# A nanobody at the surface of PemK

The starting design is a nanobody modelled against the growth inhibitor PemK from Pseudomonadota. Residues are numbered sequentially along each chain, not by an antibody scheme.

Target sequence: MTVRGDLVTVSLQGDYGKPRPALIIQSNLLAELESVIVCPITSELRNALFRITIEPDLSNGLQALSQVMADKIATIPRAKIGKTFGRIDDERMRAVERALVLVTGIA

Starting nanobody: QVQLQESGGGLVQPGGSLRLSCAASGSTVSTNSVGWYRQAPGKQREPVAISFTGGTTNYAEPVKGRFTISRDNAQNKVYLQMNSLKPEDTAVYYCWLRSVSDYSESWGQGTQVTVSS

Structure prediction before any mutation:
């Protein structure tokens, strides 16, 4: 079961199945679907407008200073979701949500 | 295969100190996230202190200012210095290592810490 705000490992295509961190952004009302909407997370930091920087801590479980890539929304089969290793804090989640509104053109 | 072996646990009076040691083999302490978790009877395992690969060190709120995690990269060991111990620190303490490359986790067998008068 996935929960919005969870930080999970995912197996992305074409990368030999190497697990990558990702943020669950899918509504909890859709938890029974066989697919999950995520934003990938990277430790390869860049100066980009829609990247949300997160410092690692005990709650989020990230390994290093990382960025949520709000412009790289992906739908992943649930079978490709590996471990849940942490959760994003509310302040950072709100920043991600603001970025998603902008990158999707809703507002 | 990564193996982690804890030592240094035992019985100590409240206010006392212990130093836990974790010897790692099959992986390198210097290049991975390492730390300590604990599990009290009837409770879930919880993080105590983690040294992340990027240099950040985080502590659980109840142990801040009392516990210190450190690494000895030359001997491939991780330590937990525990000062001002309280009865609520009683738990099995586990050494933990997480690979930076695939997020795989390795755990030690645990060492018992008992704080009692």

The nanobody's CDR2 lies along a target loop, where Ile50, Phe52, Thr56 and Asn58 cover the stretch from PemK's Pro56 to Leu58. All three CDRs meet target Gln63, farther along that loop. CDR3 also reaches target Pro19 and the strand residues Thr9, Pro21 and Phe85.

All structures and outcomes here are computed predictions, untested by experiment. Each round makes one mutation in the incumbent, the best design so far, and is judged against it.

## CDR3 and the target's strands

Round 1 makes Glu105Asp in CDR3, where the glutamate only grazes target Lys83. The mutation is computed to be favorable and enters the incumbent. Asp105 forms a salt bridge with Lys83, probably because the shorter side chain places its carboxylate better. This apparently outweighs some costs: binder Arg98 now sits near the like charge of Lys83, while binder Thr56 and Val100 lose their packing on target Pro56 and Gln63, respectively.

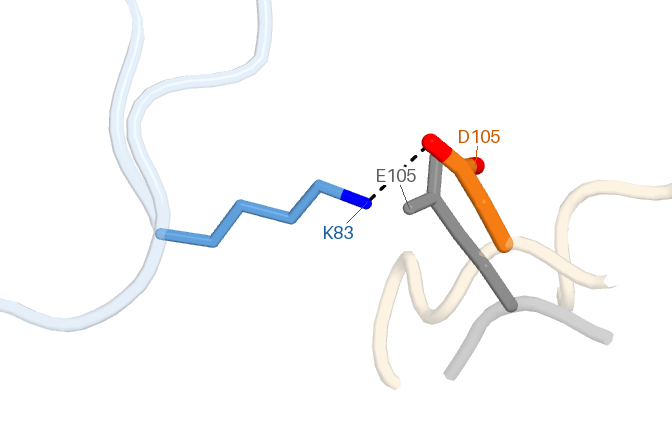
Glu105Asp beside target Lys83, with the old side chain gray, the new one orange and target residues blue. These views use one predicted model apiece and draw its polar contacts as dashes; the text goes by what most predictions agree on, which may be fewer bonds.

Round 2 tries Tyr103Phe. This CDR3 tyrosine rests against target Thr9, Pro21, Gln63 and Phe85, and its backbone now hydrogen-bonds to Lys83. The predicted effect is negative. Phenylalanine keeps all these contacts, so they do not explain the loss, though the missing hydroxyl may suit this partly polar site.

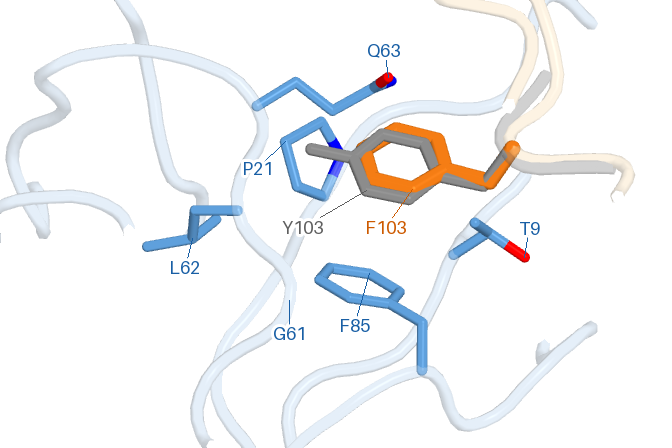
Tyr103Phe among target Thr9, Pro21, Gln63 and Phe85.

In round 3, Tyr103Ser replaces the same ring with a small polar group. The result is computed to be strongly unfavorable, and the nanobody has no reliable placement. Serine offers a hydroxyl but presumably cannot fill the space between target Pro21 and Phe85.

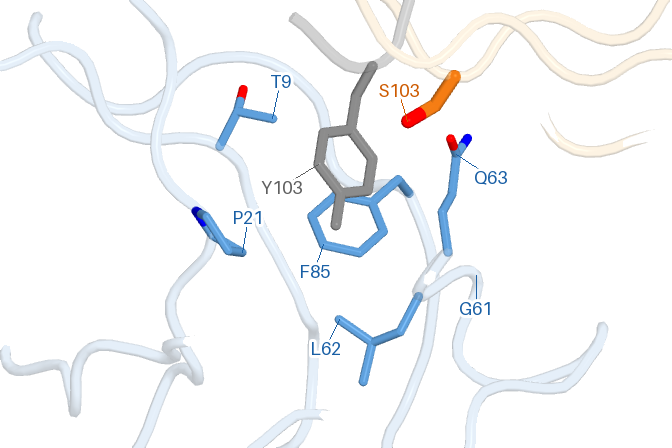
Tyr103Ser with target Thr9, Pro21, Gln63 and Phe85.

Tyr103Gln, in round 4, puts a longer polar side chain at that site. Its predicted effect is sharply negative. No dependable complex emerges, suggesting that a flexible amide cannot stand in for a flat aromatic face.

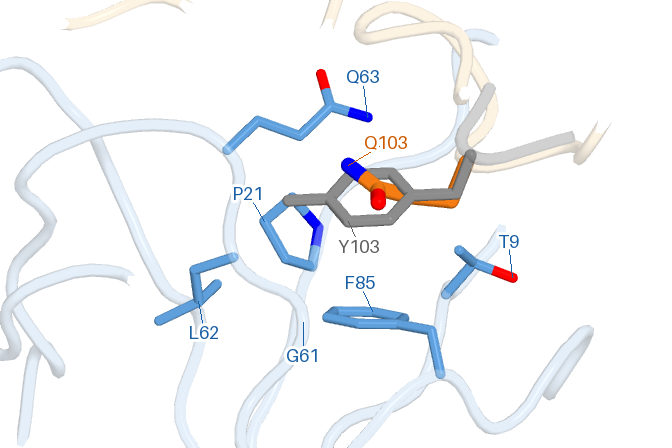
Tyr103Gln near target Thr9, Pro21, Gln63 and Phe85.

Round 5 makes Ser99Tyr at a CDR3 position that hydrogen-bonds to target Gln63 through its backbone. This is computed to be favorable, and Tyr99 joins Asp105 in the incumbent. The backbone bond persists and the ring adds no target contact. The interface therefore offers no explanation; the ring might help support CDR3 itself.

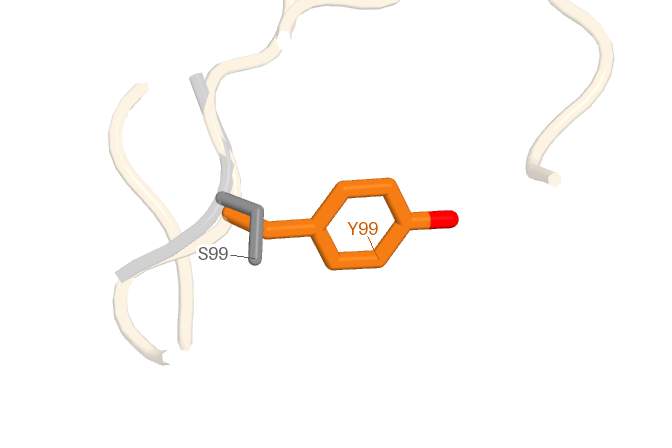
Ser99Tyr, with no target residue near enough to draw.

Round 6 tests Asp102Glu, lengthening the CDR3 side chain that lies against target Pro19. The predicted effect is strongly negative, and the model cannot settle on a binding arrangement. Since the charge is unchanged, the likely issue is the size or reach of the side chain.

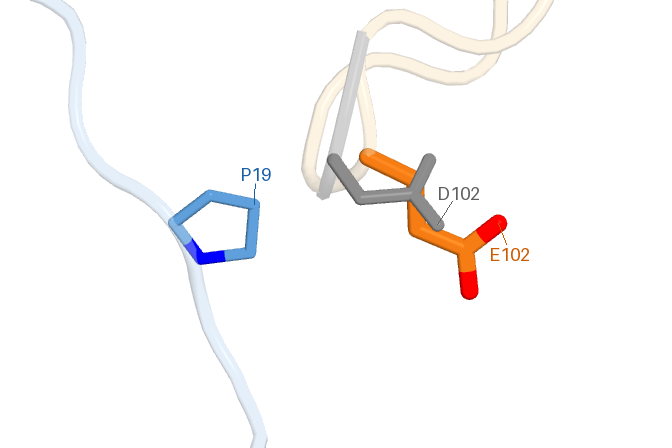
Asp102Glu beside target Pro19.

## CDR1 and CDR2 along the target loop

In round 7, Ser33Gly removes a CDR1 side chain that hydrogen-bonds to target Gln63. The predicted effect is about neutral, and the incumbent keeps serine. Gly33 scarcely reaches Gln63, but other contacts shift. Binder Trp96 now packs against Gln63, while Tyr103 meets target Leu62 and bonds to the Gln63 backbone. Meanwhile, binder Pro47 leaves target Leu58, Phe52 leaves Leu62, and Tyr99 loses its backbone bond. Gains and losses seem to cancel.

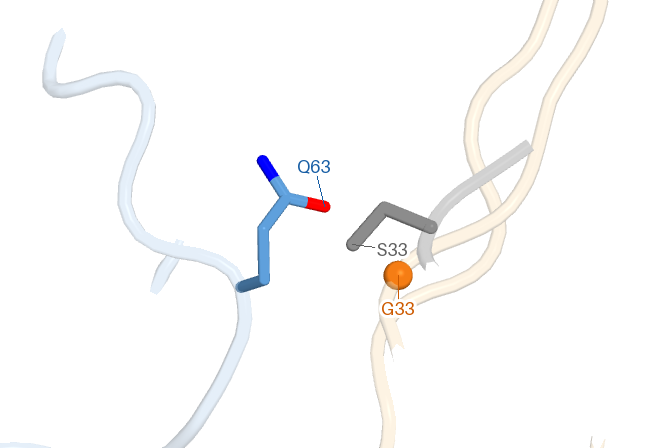
Ser33Gly beside target Gln63.

Round 8 brings Ile50Val, trimming a CDR2 residue that packs against target Leu58. The mutation is computed to make little difference and is not carried forward. Valine still touches Leu58, so either branched hydrophobic side chain appears sufficient.

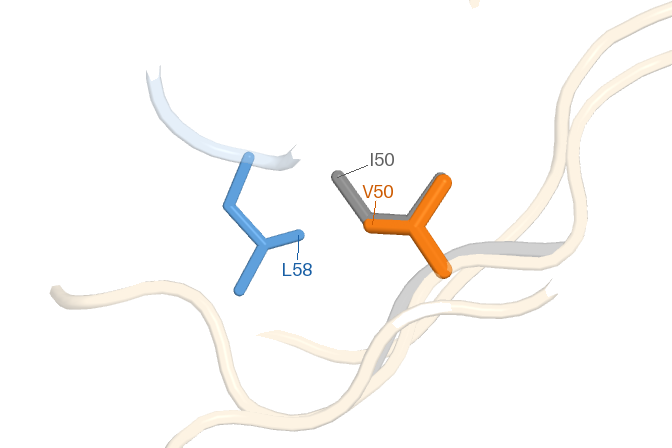
Ile50Val against target Leu58.

## CDR3 near the target's Pro19 and Pro21

Round 9 makes Asp102Gly, deleting the side chain that rests on target Pro19. This is computed to be highly unfavorable. Glycine only brushes Thr9 and Pro19, and may also loosen CDR3. Taken with the glutamate result, this suggests that aspartate's particular size and shape matter.

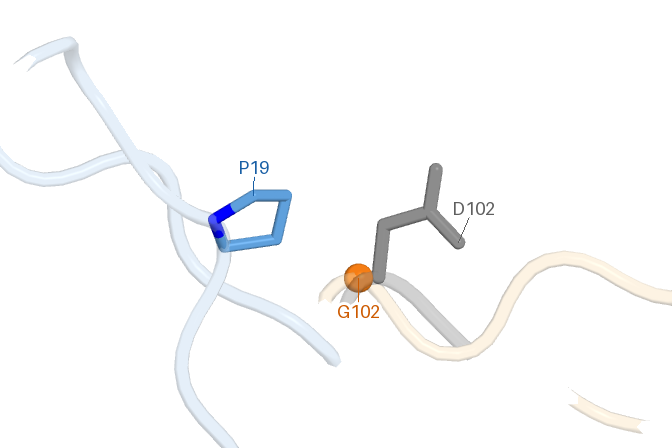
Asp102Gly beside target Pro19.

Round 10 introduces Tyr103Ile where the ring meets target Thr9, Pro21, Gln63 and Phe85. The predicted effect is heavily negative, leaving the nanobody's position uncertain. Hydrophobicity alone seems insufficient, as a branched side chain cannot reproduce the ring's broad surface.

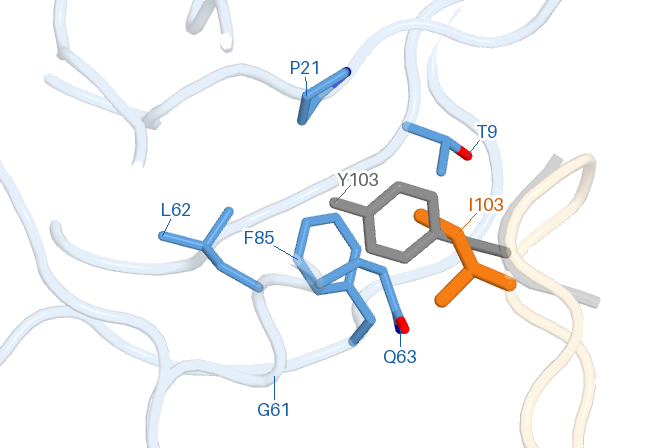
Tyr103Ile among target Thr9, Pro21, Gln63 and Phe85.

Tyr103Lys follows in round 11, exchanging that ring for a flexible, charged chain. It is computed to be very unfavorable and yields no trustworthy pose. Lost aromatic packing is the probable cause, perhaps compounded by a positive charge near target Lys83.

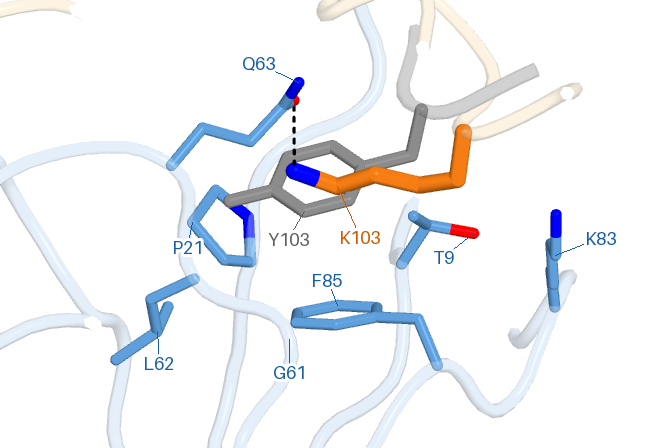
Tyr103Lys with target Thr9, Pro21, Gln63, Lys83 and Phe85.

## Around the target's Gln63

Round 12 tests Ser33Lys in place of the CDR1 serine bonded to target Gln63. The predicted effect is strongly negative, with no convincing docked structure. Because glycine is tolerated here, crowding or the added charge is a likelier cause than the lost hydrogen bond.

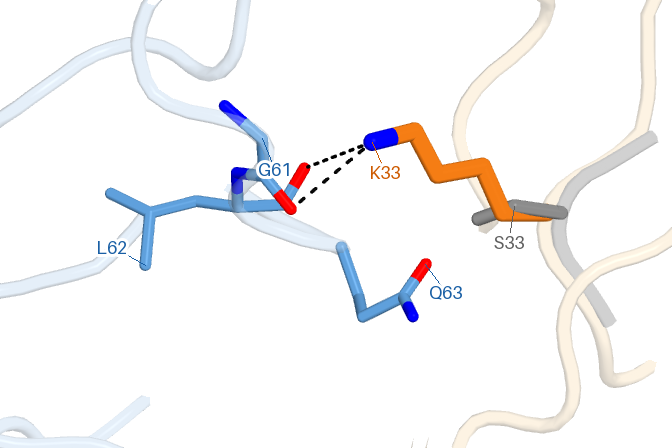
Ser33Lys near target Gly61, Leu62 and Gln63.

Round 13 revisits Tyr103Gln, now in an incumbent carrying Tyr99, again removing the ring from target Thr9, Pro21, Gln63 and Phe85. As before, it is computed to be strongly unfavorable and gives no reliable placement. Tyr99 evidently does not compensate for the missing ring.

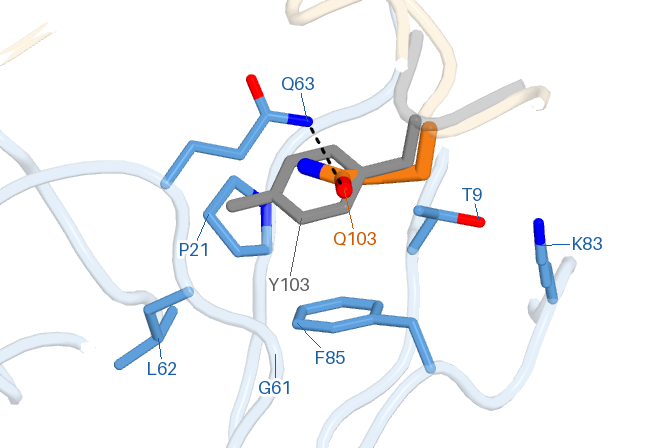
Tyr103Gln with target Thr9, Pro21, Gln63, Lys83 and Phe85.

In round 14, Tyr103Leu offers the same target patch another aliphatic side chain. A large negative effect is predicted, and the binding geometry is left undefined. Of the replacements tried, only phenylalanine preserves the pose, which points to a need for aromatic shape.

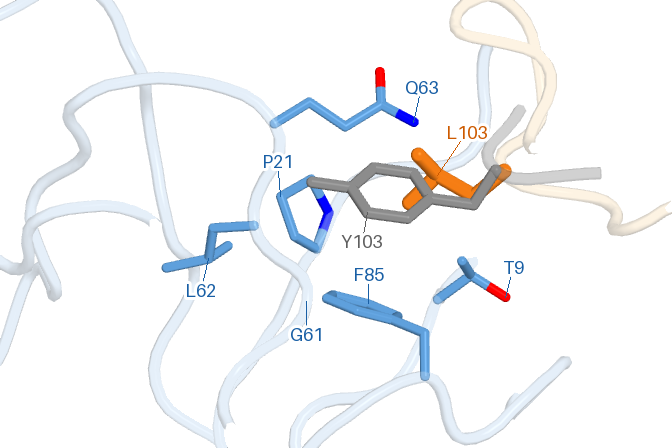
Tyr103Leu among target Thr9, Pro21, Gln63 and Phe85.

Round 15 makes Gly54Trp in CDR2, where glycine shares a backbone-to-backbone hydrogen bond with target Gln63. The mutation is computed to be severely unfavorable, and no credible complex forms. An indole may obstruct this close approach, or the loop may need a conformation that glycine adopts more easily.

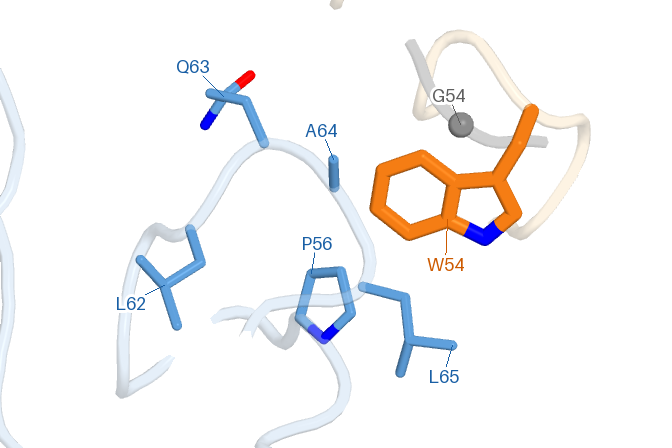
Gly54Trp near target Pro56, Leu62, Gln63 and Ala64.

Round 16 tries Tyr99Met at the CDR3 position whose backbone bonds to target Gln63. The predicted effect is negative, so tyrosine stays. Methionine keeps that bond, and the contacts again leave the difference unexplained. Tyrosine's advantage over both serine and methionine may arise within the nanobody.

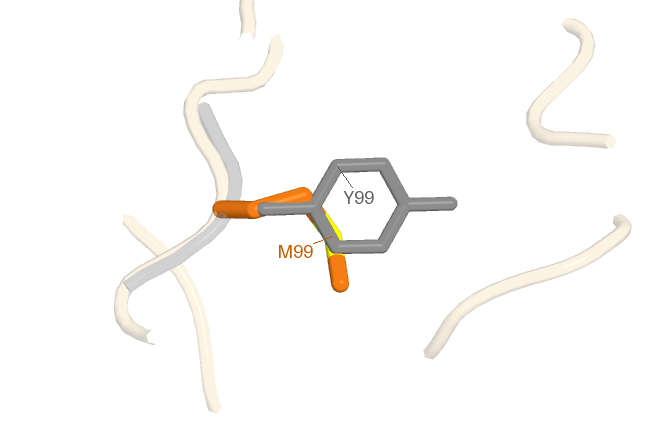
Tyr99Met, with no target residue close enough to show.

In round 17, Phe52Ser replaces a CDR2 ring that packs against target Pro56, Asp57, Leu62 and Gln63. The change is computed to be favorable and is adopted. Ser52 touches only Gln63, while binder Asn58 shifts its hydrogen bond from the backbone of target Leu58 to that of Pro56. The smaller residue may let CDR2 settle more comfortably against the loop, despite the lost packing.

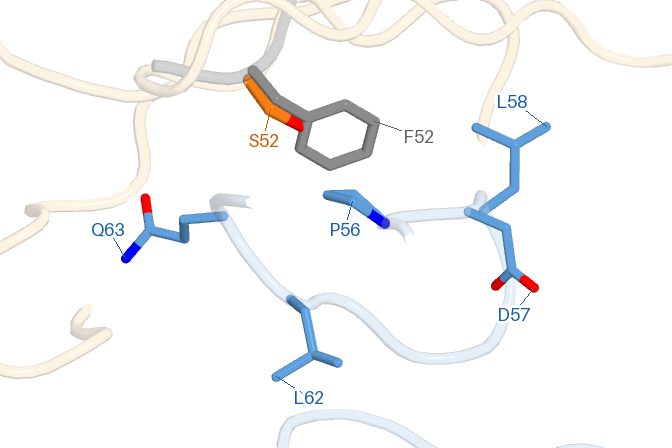
Phe52Ser beside target Pro56, Asp57, Leu58, Leu62 and Gln63.

## The whole interface

The best design combines Glu105Asp, Ser99Tyr and Phe52Ser. It is predicted to be far better than the start, and its interface is modelled with confidence.

Final nanobody: QVQLQESGGGLVQPGGSLRLSCAASGSTVSTNSVGWYRQAPGKQREPVAISSTGGTTNYAEPVKGRFTISRDNAQNKVYLQMNSLKPEDTAVYYCWLRYVSDYSDSWGQGTQVTVSS

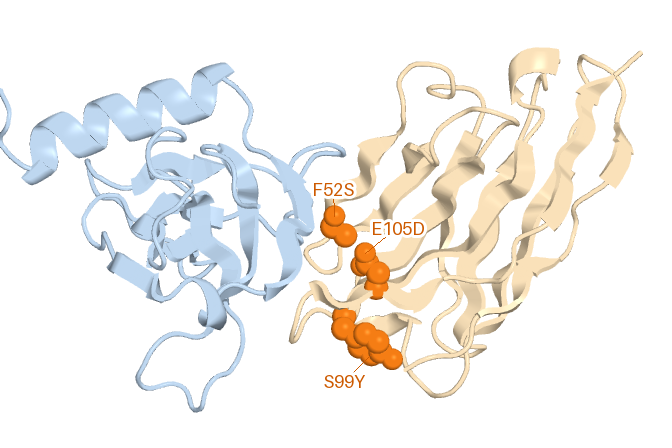
The final complex, with the target pale blue, the binder pale orange and the side chains that differ from the start as orange spheres.

The predictions favor a binder that surrounds PemK's Gln63 and lays an aromatic ring across its Thr9, Pro21 and Phe85. Binder position 103 supplies that ring, with tyrosine preferred to phenylalanine. Aspartate is favored at 102, against target Pro19, and at 105, where it pairs with target Lys83. Tyrosine is the preferred residue tested at 99, although its ring makes no target contact.

Along the target loop, the predictions favor small binder residues: serine or glycine at 33, serine at 52 and glycine at 54. Isoleucine or valine at 50 covers target Leu58, while binder Asn58 and Arg98 hydrogen-bond to the loop's backbone. The changes they most disfavor are removing the ring at 103, lengthening or deleting the side chain at 102, and adding bulk at 33 or 54.